Engineer: What surface does this minibinder cover on its target, archease from Heimdallarchaeum?

The target sequence is MGNYRLLENETTGDFAFEAYGSSLEELFKYAGLATMSAMVDLSQLQGKQEYSFEIESPNLNMLFYEFLSELIFVKDVKMVFFTDFEIQIRENSGYKLHCKAKTTPIDNLKQDHFTDVKAATMHHLIVEKQGEQWYCKAILDL

The starting binder is DELTEEEIREELKEIGRAFVRDRGKGREIAKKFVKKIRQSKIYRSKKFNEEIRELIFKFYRRFTKDRSAQKDEDEKFIEEVASQLDEILKR

Predicted starting complex, target first:
């Protein structure tokens, strides 16, 4: 059973979250939603357009960091928010992630002002298996 | 004070060169550029802004997935993207 949780008062000027998933794919999905939730009310996202990407990394922490960094980069350049993540992760001497997600142009939203996530950080970033679940934690720079 | 078309062209090319050297640095410079364009007198419409952003993604995709081993091919591609900017600005 997957979810995410926002961690208040972790550090000044930062946004922290945890996520859980029964698979890496579910874990990354909720981490993506957590990242978007820092900026926008997810219920407002219609998801009328689509964006796909691939990432290769030597380990899970780097894969996770690059995943969050991709979302933030695309948000900044294409001015969209992401929902409805479809993720596949394969392990073969490293990790390869494929993601397809719905996007919503920021300019289509009713909200006039959004909290801005500037970057994901490596500080306290972790992906690990806890019993039968996957766990992650990340701190986002605002 | 004001961004000129020539300055925008040169900044776009520098984004391309940054992606060639360091993906993280390329991302950083690209984010600053998009913000600067949105705030400048060159900003004409949402479509214009979208077209500029798509040029940045040509660099990103080319230099993070379809990486060329030859330096002169990288500069040729950067100039080709800059020429597409020239067409956008002409309209």
């Amino acid at each position: 059973m997957g979810n995410y949780r926002l961690l208040e008062n972790e550090t000044t000027g930062d946004f922290a979250f945890e996520a859980y998933g029964s698979s890496l794919e579910e874990l990354f999905k909720y981490a993506g939603l957590a990242t978007m939730s820092a900026m926008v009310d997810l219920s407002q996202l219609q998801g009328k357009q689509e964006y796909s990407f691939e990432i290769e990394s030597p380990n899970l922490n780097m894969l996770f960091y690059e995943f969050l960094s991709e979302l933030i980069f695309v948000k900044d350049v294409k001015m969209v928010f992401f929902t409805d993540f479809e993720i596949q992760i394969r392990e073969n001497s490293g990790y390869k992630l494929h993601c397809k997600a719905k996007t919503t142009p920021i300019d289509n939203l009713k909200q006039d002002h959004f909290t801005d996530v500037k970057a994901a950080t490596m500080h306290h970033l972790i992906v690990e298996k806890q019993g039968e679940q996957w766990y992650c934690k990340a701190i986002l720079d605002l | 004070d004001e961004l000129t078309e020539e300055e925008i062209r040169e900044e776009l090319k520098e984004i391309g060169r940054a992606f060639v050297r360091d993906r993280g640095k390329g991302r950083e410079i690209a984010k600053k550029f998009v913000k600067k364009i949105r705030q400048s007198k060159i900003y004409r419409s949402k479509k214009f802004n979208e077209e500029i952003r798509e040029l940045i993604f040509k660099f990103y995709r080319r230099f993070t997935k379809d990486r060329s081993a030859q330096k002169d091919e990288d500069e040729k591609f950067i100039e080709e993207v800059a020429s597409q900017l020239d067409e956008i600005l002409k309209r």

Analyst: It covers a mostly helical patch, with a hydrophobic center at target Phe73 and Val77 flanked by charged Glu66, Glu70, Asp76 and Lys78. All structures and effects on binding here are computed, not measured.

Engineer: Is binding impaired by changing binder lysine 31 to phenylalanine and phenylalanine 57 to tyrosine?

Analyst: Lys31 pairs with target Asp76, and Phe57 lies against target Tyr51, Phe73, Val74, Val77 and Lys78. Yes, predicted binding is impaired. No reliable pose emerges; losing the salt bridge or burying a hydroxyl could be responsible.

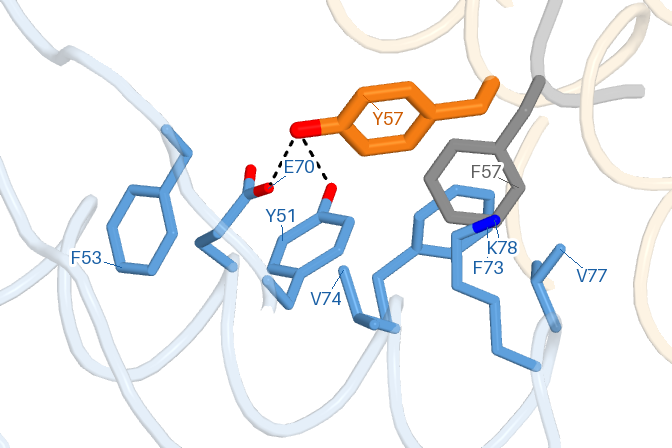
Phenylalanine 57 to tyrosine, with the old side chain gray, the new one orange, and target residues including Tyr51, Phe73 and Val77 blue. Only one of the repeated predictions is pictured each time, with dashes for its possible hydrogen bonds; a bond that most other predictions lack is treated as absent in the text.

Engineer: Should arginine 38 to glutamine be considered a downgrade from the running best?

Analyst: Arg38, in the binder's second helix, rests on target Met79. No, the prediction is essentially a lateral move. Glutamine only grazes Met79, suggesting that neither close packing nor positive charge is essential here.

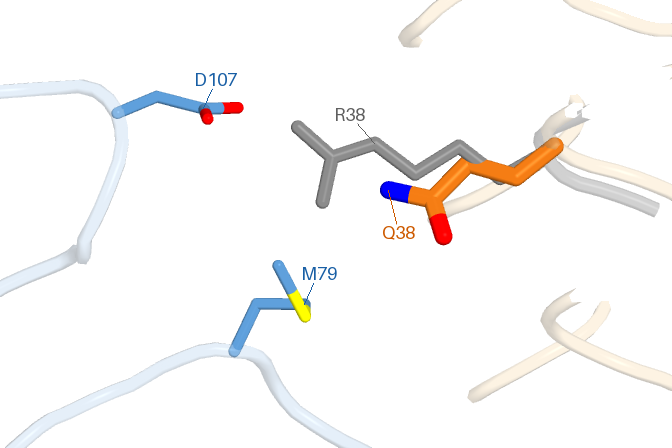
Arginine 38 to glutamine, with target Met79 and Asp107.

Engineer: What would you anticipate from phenylalanine 19 to histidine with phenylalanine 57 to isoleucine?

Analyst: Both touch target Phe73, from the binder's first and third helices respectively. I would expect a large decline. The binder's placement becomes uncertain, perhaps because a polar ring and a shorter, branched side chain cover the hydrophobic center poorly.

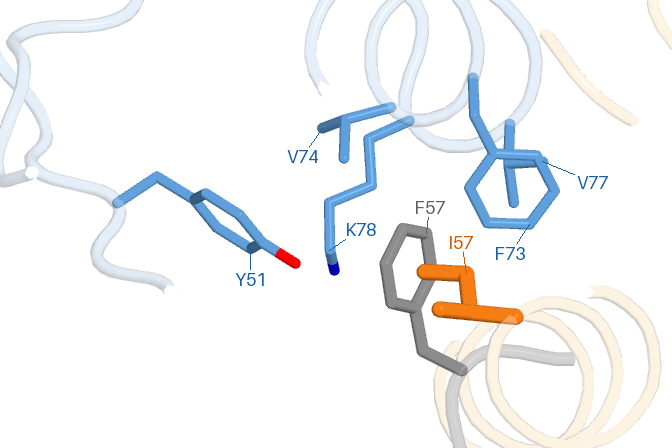
Phenylalanine 57 to isoleucine, with target Tyr51, Phe73 and Val77.

Engineer: Is binding impaired by arginine 38 to methionine, at that contact with target Met79?

Analyst: Yes, it is predicted to be impaired, with no dependable pose. Since glutamine is tolerated, this position may prefer a polar side chain.

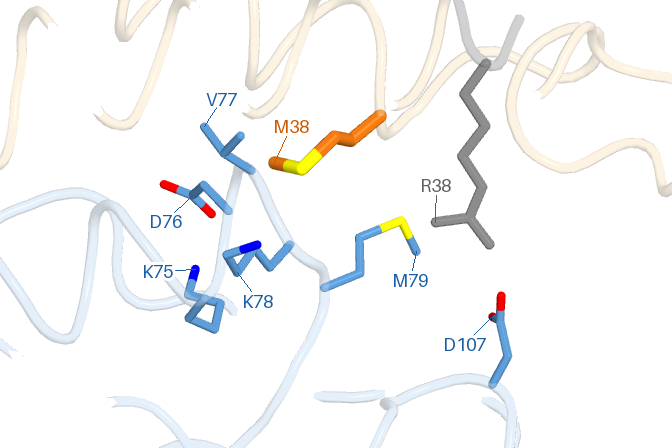
Arginine 38 to methionine, overlaid on the earlier pose, with target Met79 and Asp107.

Engineer: Is arginine 38 to isoleucine with arginine 53 to tryptophan a downgrade?

Analyst: Both arginines touch target Met79, and Arg53 also hydrogen-bonds to the target's Val77 backbone. Yes, a large predicted downgrade. No clear arrangement results; bulky tryptophan may forfeit that bond, though isoleucine could share the blame.

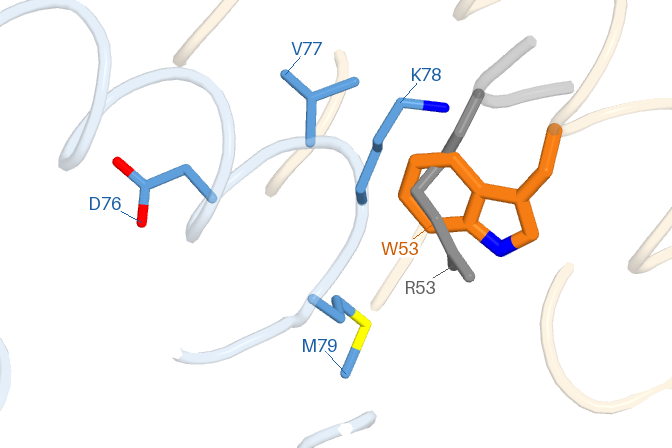
Arginine 53 to tryptophan, overlaid on the earlier pose, with target Val77, Lys78 and Met79.

Engineer: What would you expect from lysine 31 to arginine, tyrosine 43 to glycine and threonine 64 to arginine?

Analyst: Lys31 engages target Asp76 and the Lys118 backbone; the other two sit in loops without steady target contact. I would expect a large improvement, making this the running best. Arg31 bridges target Asp76 and Asp116, despite nearby Lys75, and Arg64 pairs with target Glu70. Gly43 stays out of contact, while binder Arg38 and Ile56 lose their packing. The added salt bridges plausibly drive the gain, but no substitution is isolated.

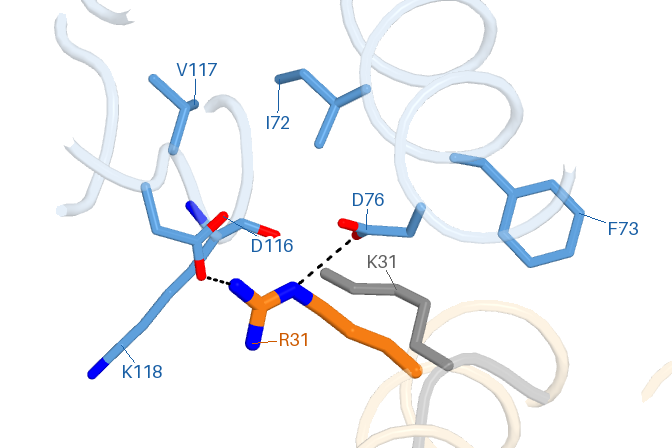
Lysine 31 to arginine, with target Asp76, Asp116 and Lys118.

Engineer: Is binding impaired by lysine 46 to arginine, phenylalanine 57 to histidine and lysine 65 to histidine?

Analyst: Lys46 now pairs with target Asp107, Phe57 meets target Tyr51, Val77 and Lys78, and binder Lys65 has no steady partner. Yes, modelled binding is greatly impaired. Arg46 loses the salt bridge, His65 remains unengaged, and His57 hydrogen-bonds to Tyr51 but leaves Val77. That bond probably cannot repay the lost charge pairing and hydrophobic cover.

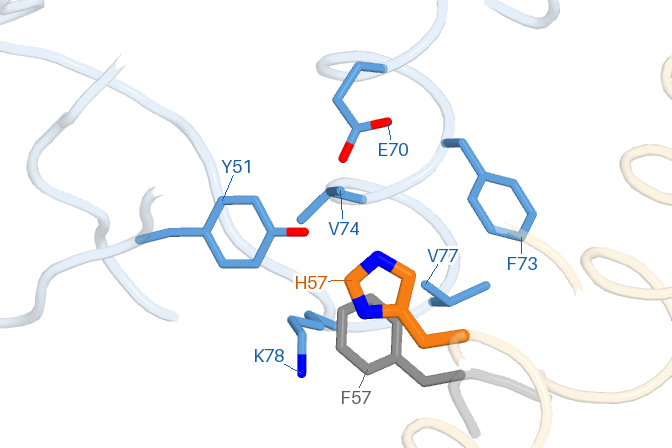
Phenylalanine 57 to histidine, with target Tyr51, Val77 and Lys78.

Engineer: Does arginine 27 to valine with arginine 64 to methionine count as a downgrade?

Analyst: These arginines pair with target Glu66 and Glu70, respectively. Yes, a steep computed downgrade. Val27 still touches target Phe73, but Met64 merely brushes the glutamates and both bridges vanish. This acidic patch appears to need positive partners.

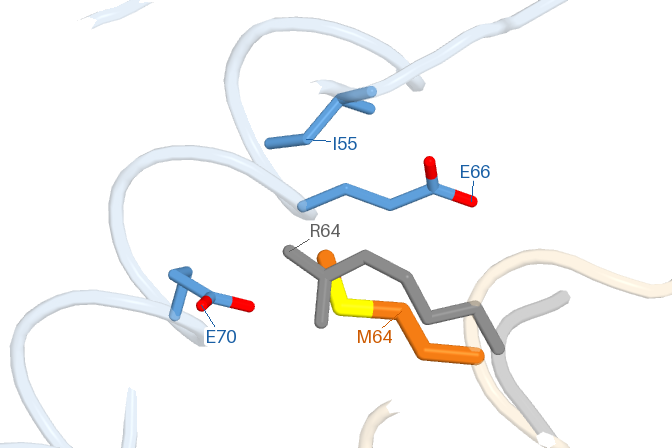
Arginine 64 to methionine, with the old binder overlaid on the new pose beside target Glu66 and Glu70.

Engineer: What outcome would you anticipate for arginine 27 to leucine, lysine 35 to threonine and tyrosine 60 to histidine?

Analyst: Arg27 pairs with target Glu66 and Lys35 with target Asp116, while Tyr60 hydrogen-bonds to target Glu70 and leans on Phe73. A large decline is predicted. The pose is unresolved, plausibly because several acidic groups lose their partners together.

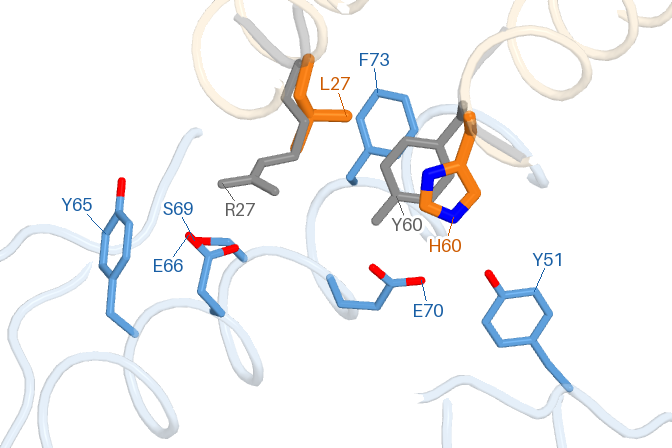
Tyrosine 60 to histidine and arginine 27 to leucine, overlaid on the earlier pose, with target Glu66, Glu70 and Phe73.

Engineer: Do arginine 31 to tryptophan, glutamate 54 to lysine and aspartate 66 to glutamate impair binding?

Analyst: Arg31 bridges target Asp76 and Asp116, binder Glu54 pairs with target Lys78, and binder Asp66 skims target Glu56. Yes, severely, in the prediction. There is no trustworthy pose, but tryptophan cannot form salt bridges, and Lys54 would likely repel Lys78.

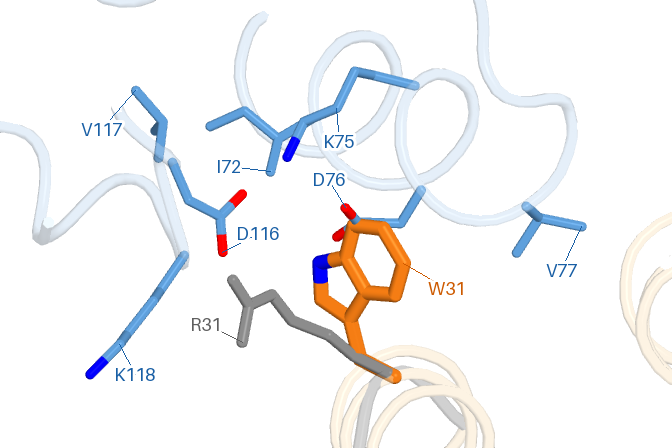
Arginine 31 to tryptophan, overlaid on the earlier pose, with target Asp76 and Asp116.

Engineer: Is aspartate 66 to lysine alone a downgrade, given that faint contact with target Glu56?

Analyst: No, it is modelled as a lateral move and is not kept. Lys66 finds no steady partner, so this loop position seems peripheral.

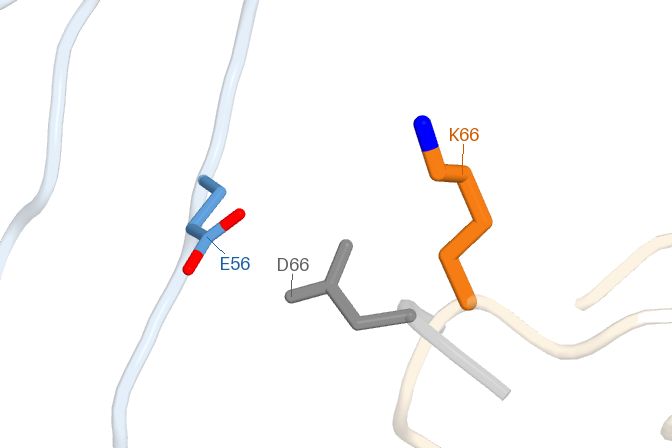
Aspartate 66 to lysine, with target Glu56.

Engineer: What would you anticipate from phenylalanine 19 to methionine?

Analyst: Phe19 rests against target Phe73. I would expect essentially no change, so the running best stands. Met19 keeps that contact, although binder Arg31 loses its packing against target Asp76. Another hydrophobic side chain can apparently replace the ring.

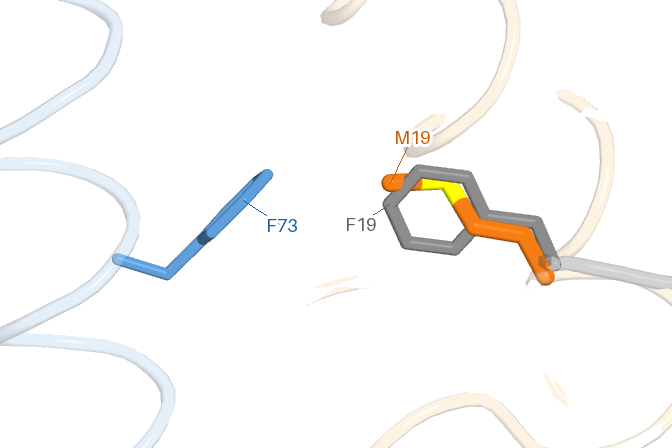
Phenylalanine 19 to methionine, with target Phe73.

Engineer: Is binding impaired by isoleucine 15 to valine, arginine 17 to leucine and glutamate 54 to aspartate?

Analyst: Of these, only Glu54 steadily touches the target, at Lys78. Yes, predicted binding falls sharply, leaving no convincing pose. Aspartate may be too short for the salt bridge, or the other substitutions may disturb the first helix.

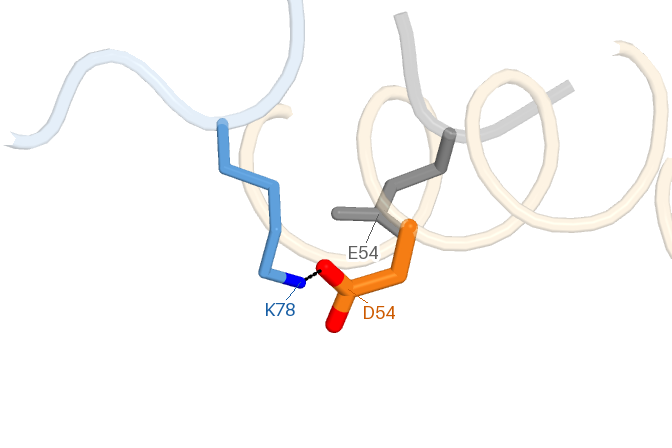
Glutamate 54 to aspartate, with target Lys78.

Engineer: Should lysine 13 to isoleucine with isoleucine 37 to leucine be considered a downgrade?

Analyst: They sit in the first and second helices without steady target contact. No, it is a predicted upgrade, and both carry forward. Neither new residue engages the target, so contacts do not explain the gain.

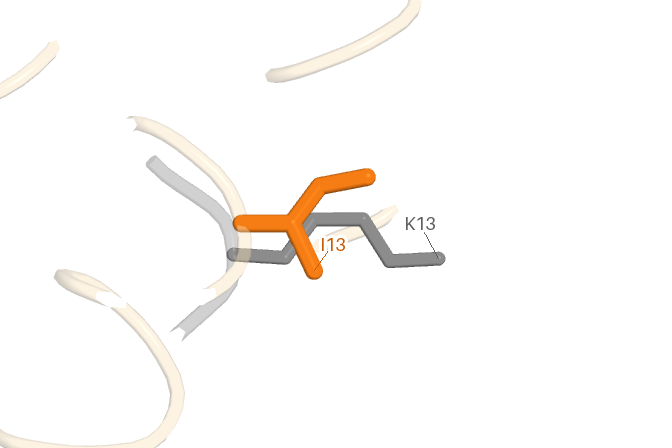
Lysine 13 to isoleucine, with no target residue close enough to draw.

Engineer: What would you expect from phenylalanine 57 to methionine?

Analyst: Phe57 currently lies against target Tyr51, Phe73, Val77 and Lys78. An improvement is predicted, giving a new running best. Met57 keeps all but Phe73, binder Ile56 regains target Val77, and Arg31 hydrogen-bonds to the target's Val117 backbone while nearing Lys75. A flexible, unbranched, nonpolar chain may let the helices settle better. Tyrosine, isoleucine and histidine lack that combination, though their variants include other substitutions.

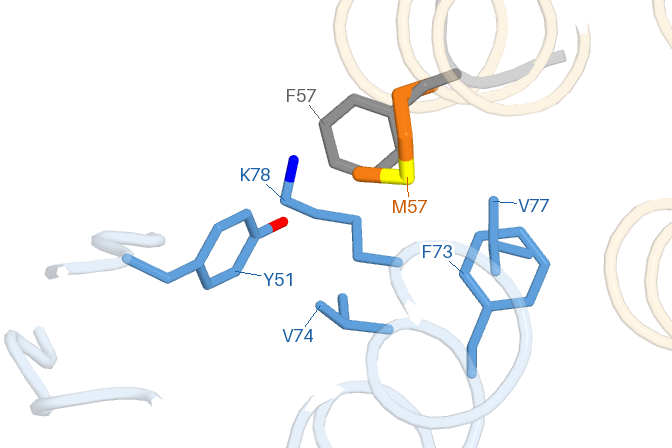
Phenylalanine 57 to methionine, with target Tyr51, Val77 and Lys78.

Engineer: Is binding impaired by phenylalanine 19 to tyrosine, arginine 38 to tyrosine and isoleucine 56 to leucine?

Analyst: They touch target Phe73, Met79 and Val77, respectively. Yes, computed binding is greatly impaired. Both tyrosines keep those contacts and binder Arg23 gains a bridge to target Glu66, but Leu56 hardly reaches Val77. Looser packing may contribute, though the contacts scarcely explain so large a drop.

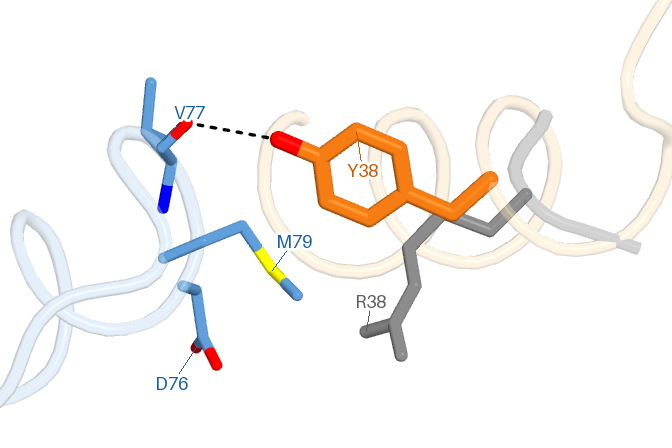
Arginine 38 to tyrosine, with target Asp76, Val77 and Met79.

Engineer: Is glycine 24 to aspartate with arginine 38 to glutamine a downgrade?

Analyst: In the second helix, Gly24 has no steady partner and Arg38 touches target Met79. No, it is a predicted upgrade and becomes the running best. Asp24 packs against and hydrogen-bonds to target Tyr65, despite the like charge of target Glu66, which binder Arg23 now bridges. Gln38 retains Met79. Since glutamine alone is neutral in the starting binder, Asp24 is the likelier contributor, although the background differs.

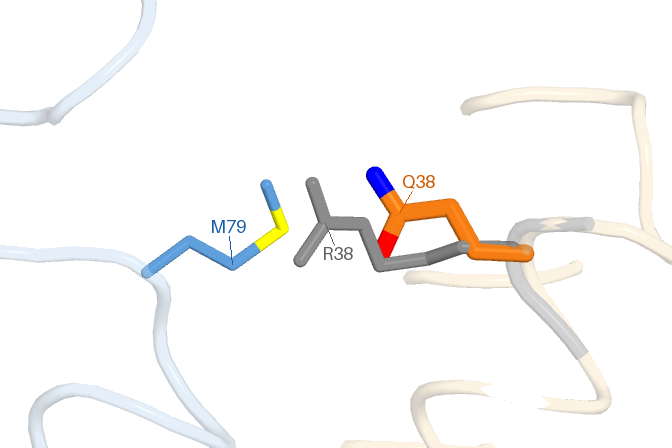
Arginine 38 to glutamine, with target Met79.

Engineer: What would you anticipate from lysine 32 to aspartate?

Analyst: Lys32, also in the second helix, makes no lasting target contact. Essentially no change is predicted, and it is not kept. Asp32 is equally unengaged, which probably explains why reversing the charge matters little.

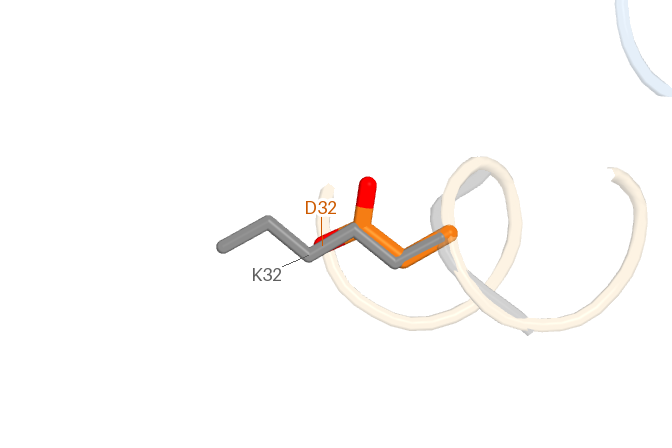
Lysine 32 to aspartate, with no target residue close enough to draw.

Engineer: Which design is best overall?

Analyst: The binder carrying Ile13, Asp24, Arg31, Leu37, Gln38, Gly43, Met57 and Arg64. It is predicted to bind far better than the start, with a confidently modelled interface.

Its sequence is DELTEEEIREELIEIGRAFVRDRDKGREIARKFVKKLQQSKIGRSKKFNEEIRELIMKFYRRFRKDRSAQKDEDEKFIEEVASQLDEILKR

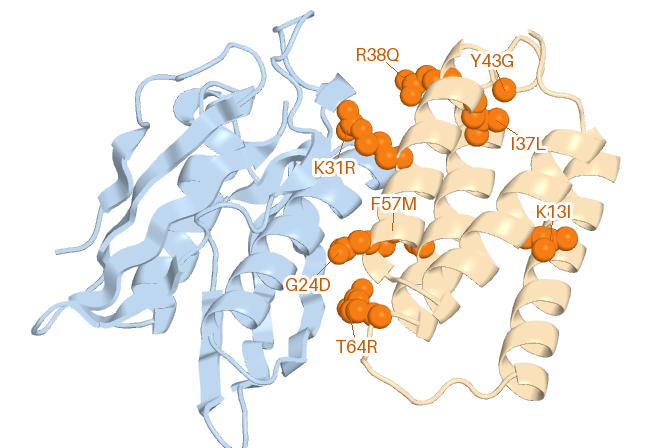
The final complex, with the target pale blue, the binder pale orange, and side chains that differ from the start as orange spheres.

Engineer: So what does this target want from a binder?

Analyst: The predictions favor a hydrophobic center ringed by matched charges. Binder Phe19, Ala30 and Tyr60 cover target Phe73, while Ile56 and Met57 cover target Val77. Methionine does about as well as phenylalanine at binder position 19, and better at 57.

Around them, the predictions favor long, positive side chains facing the target's acids: binder Arg23 and Arg27 for Glu66, Arg64 for Glu70, Arg31 for Asp76 and Asp116, Lys35 for Asp116, and Lys46 for Asp107. Binder Glu54 supplies the opposite charge for target Lys78. Hydrogen bonds join binder Asp24 to target Tyr65, Tyr60 to target Glu70, and Arg53 to the target's Val77 backbone.

They disfavor methionine at binder position 38, where arginine or glutamine serves. They also argue against replacing salt-bridging residues with hydrophobic ones, shortening or reversing the charge of binder Glu54, and adding polar groups at binder positions 19 and 57, although those cautions rest on variants with several substitutions at once.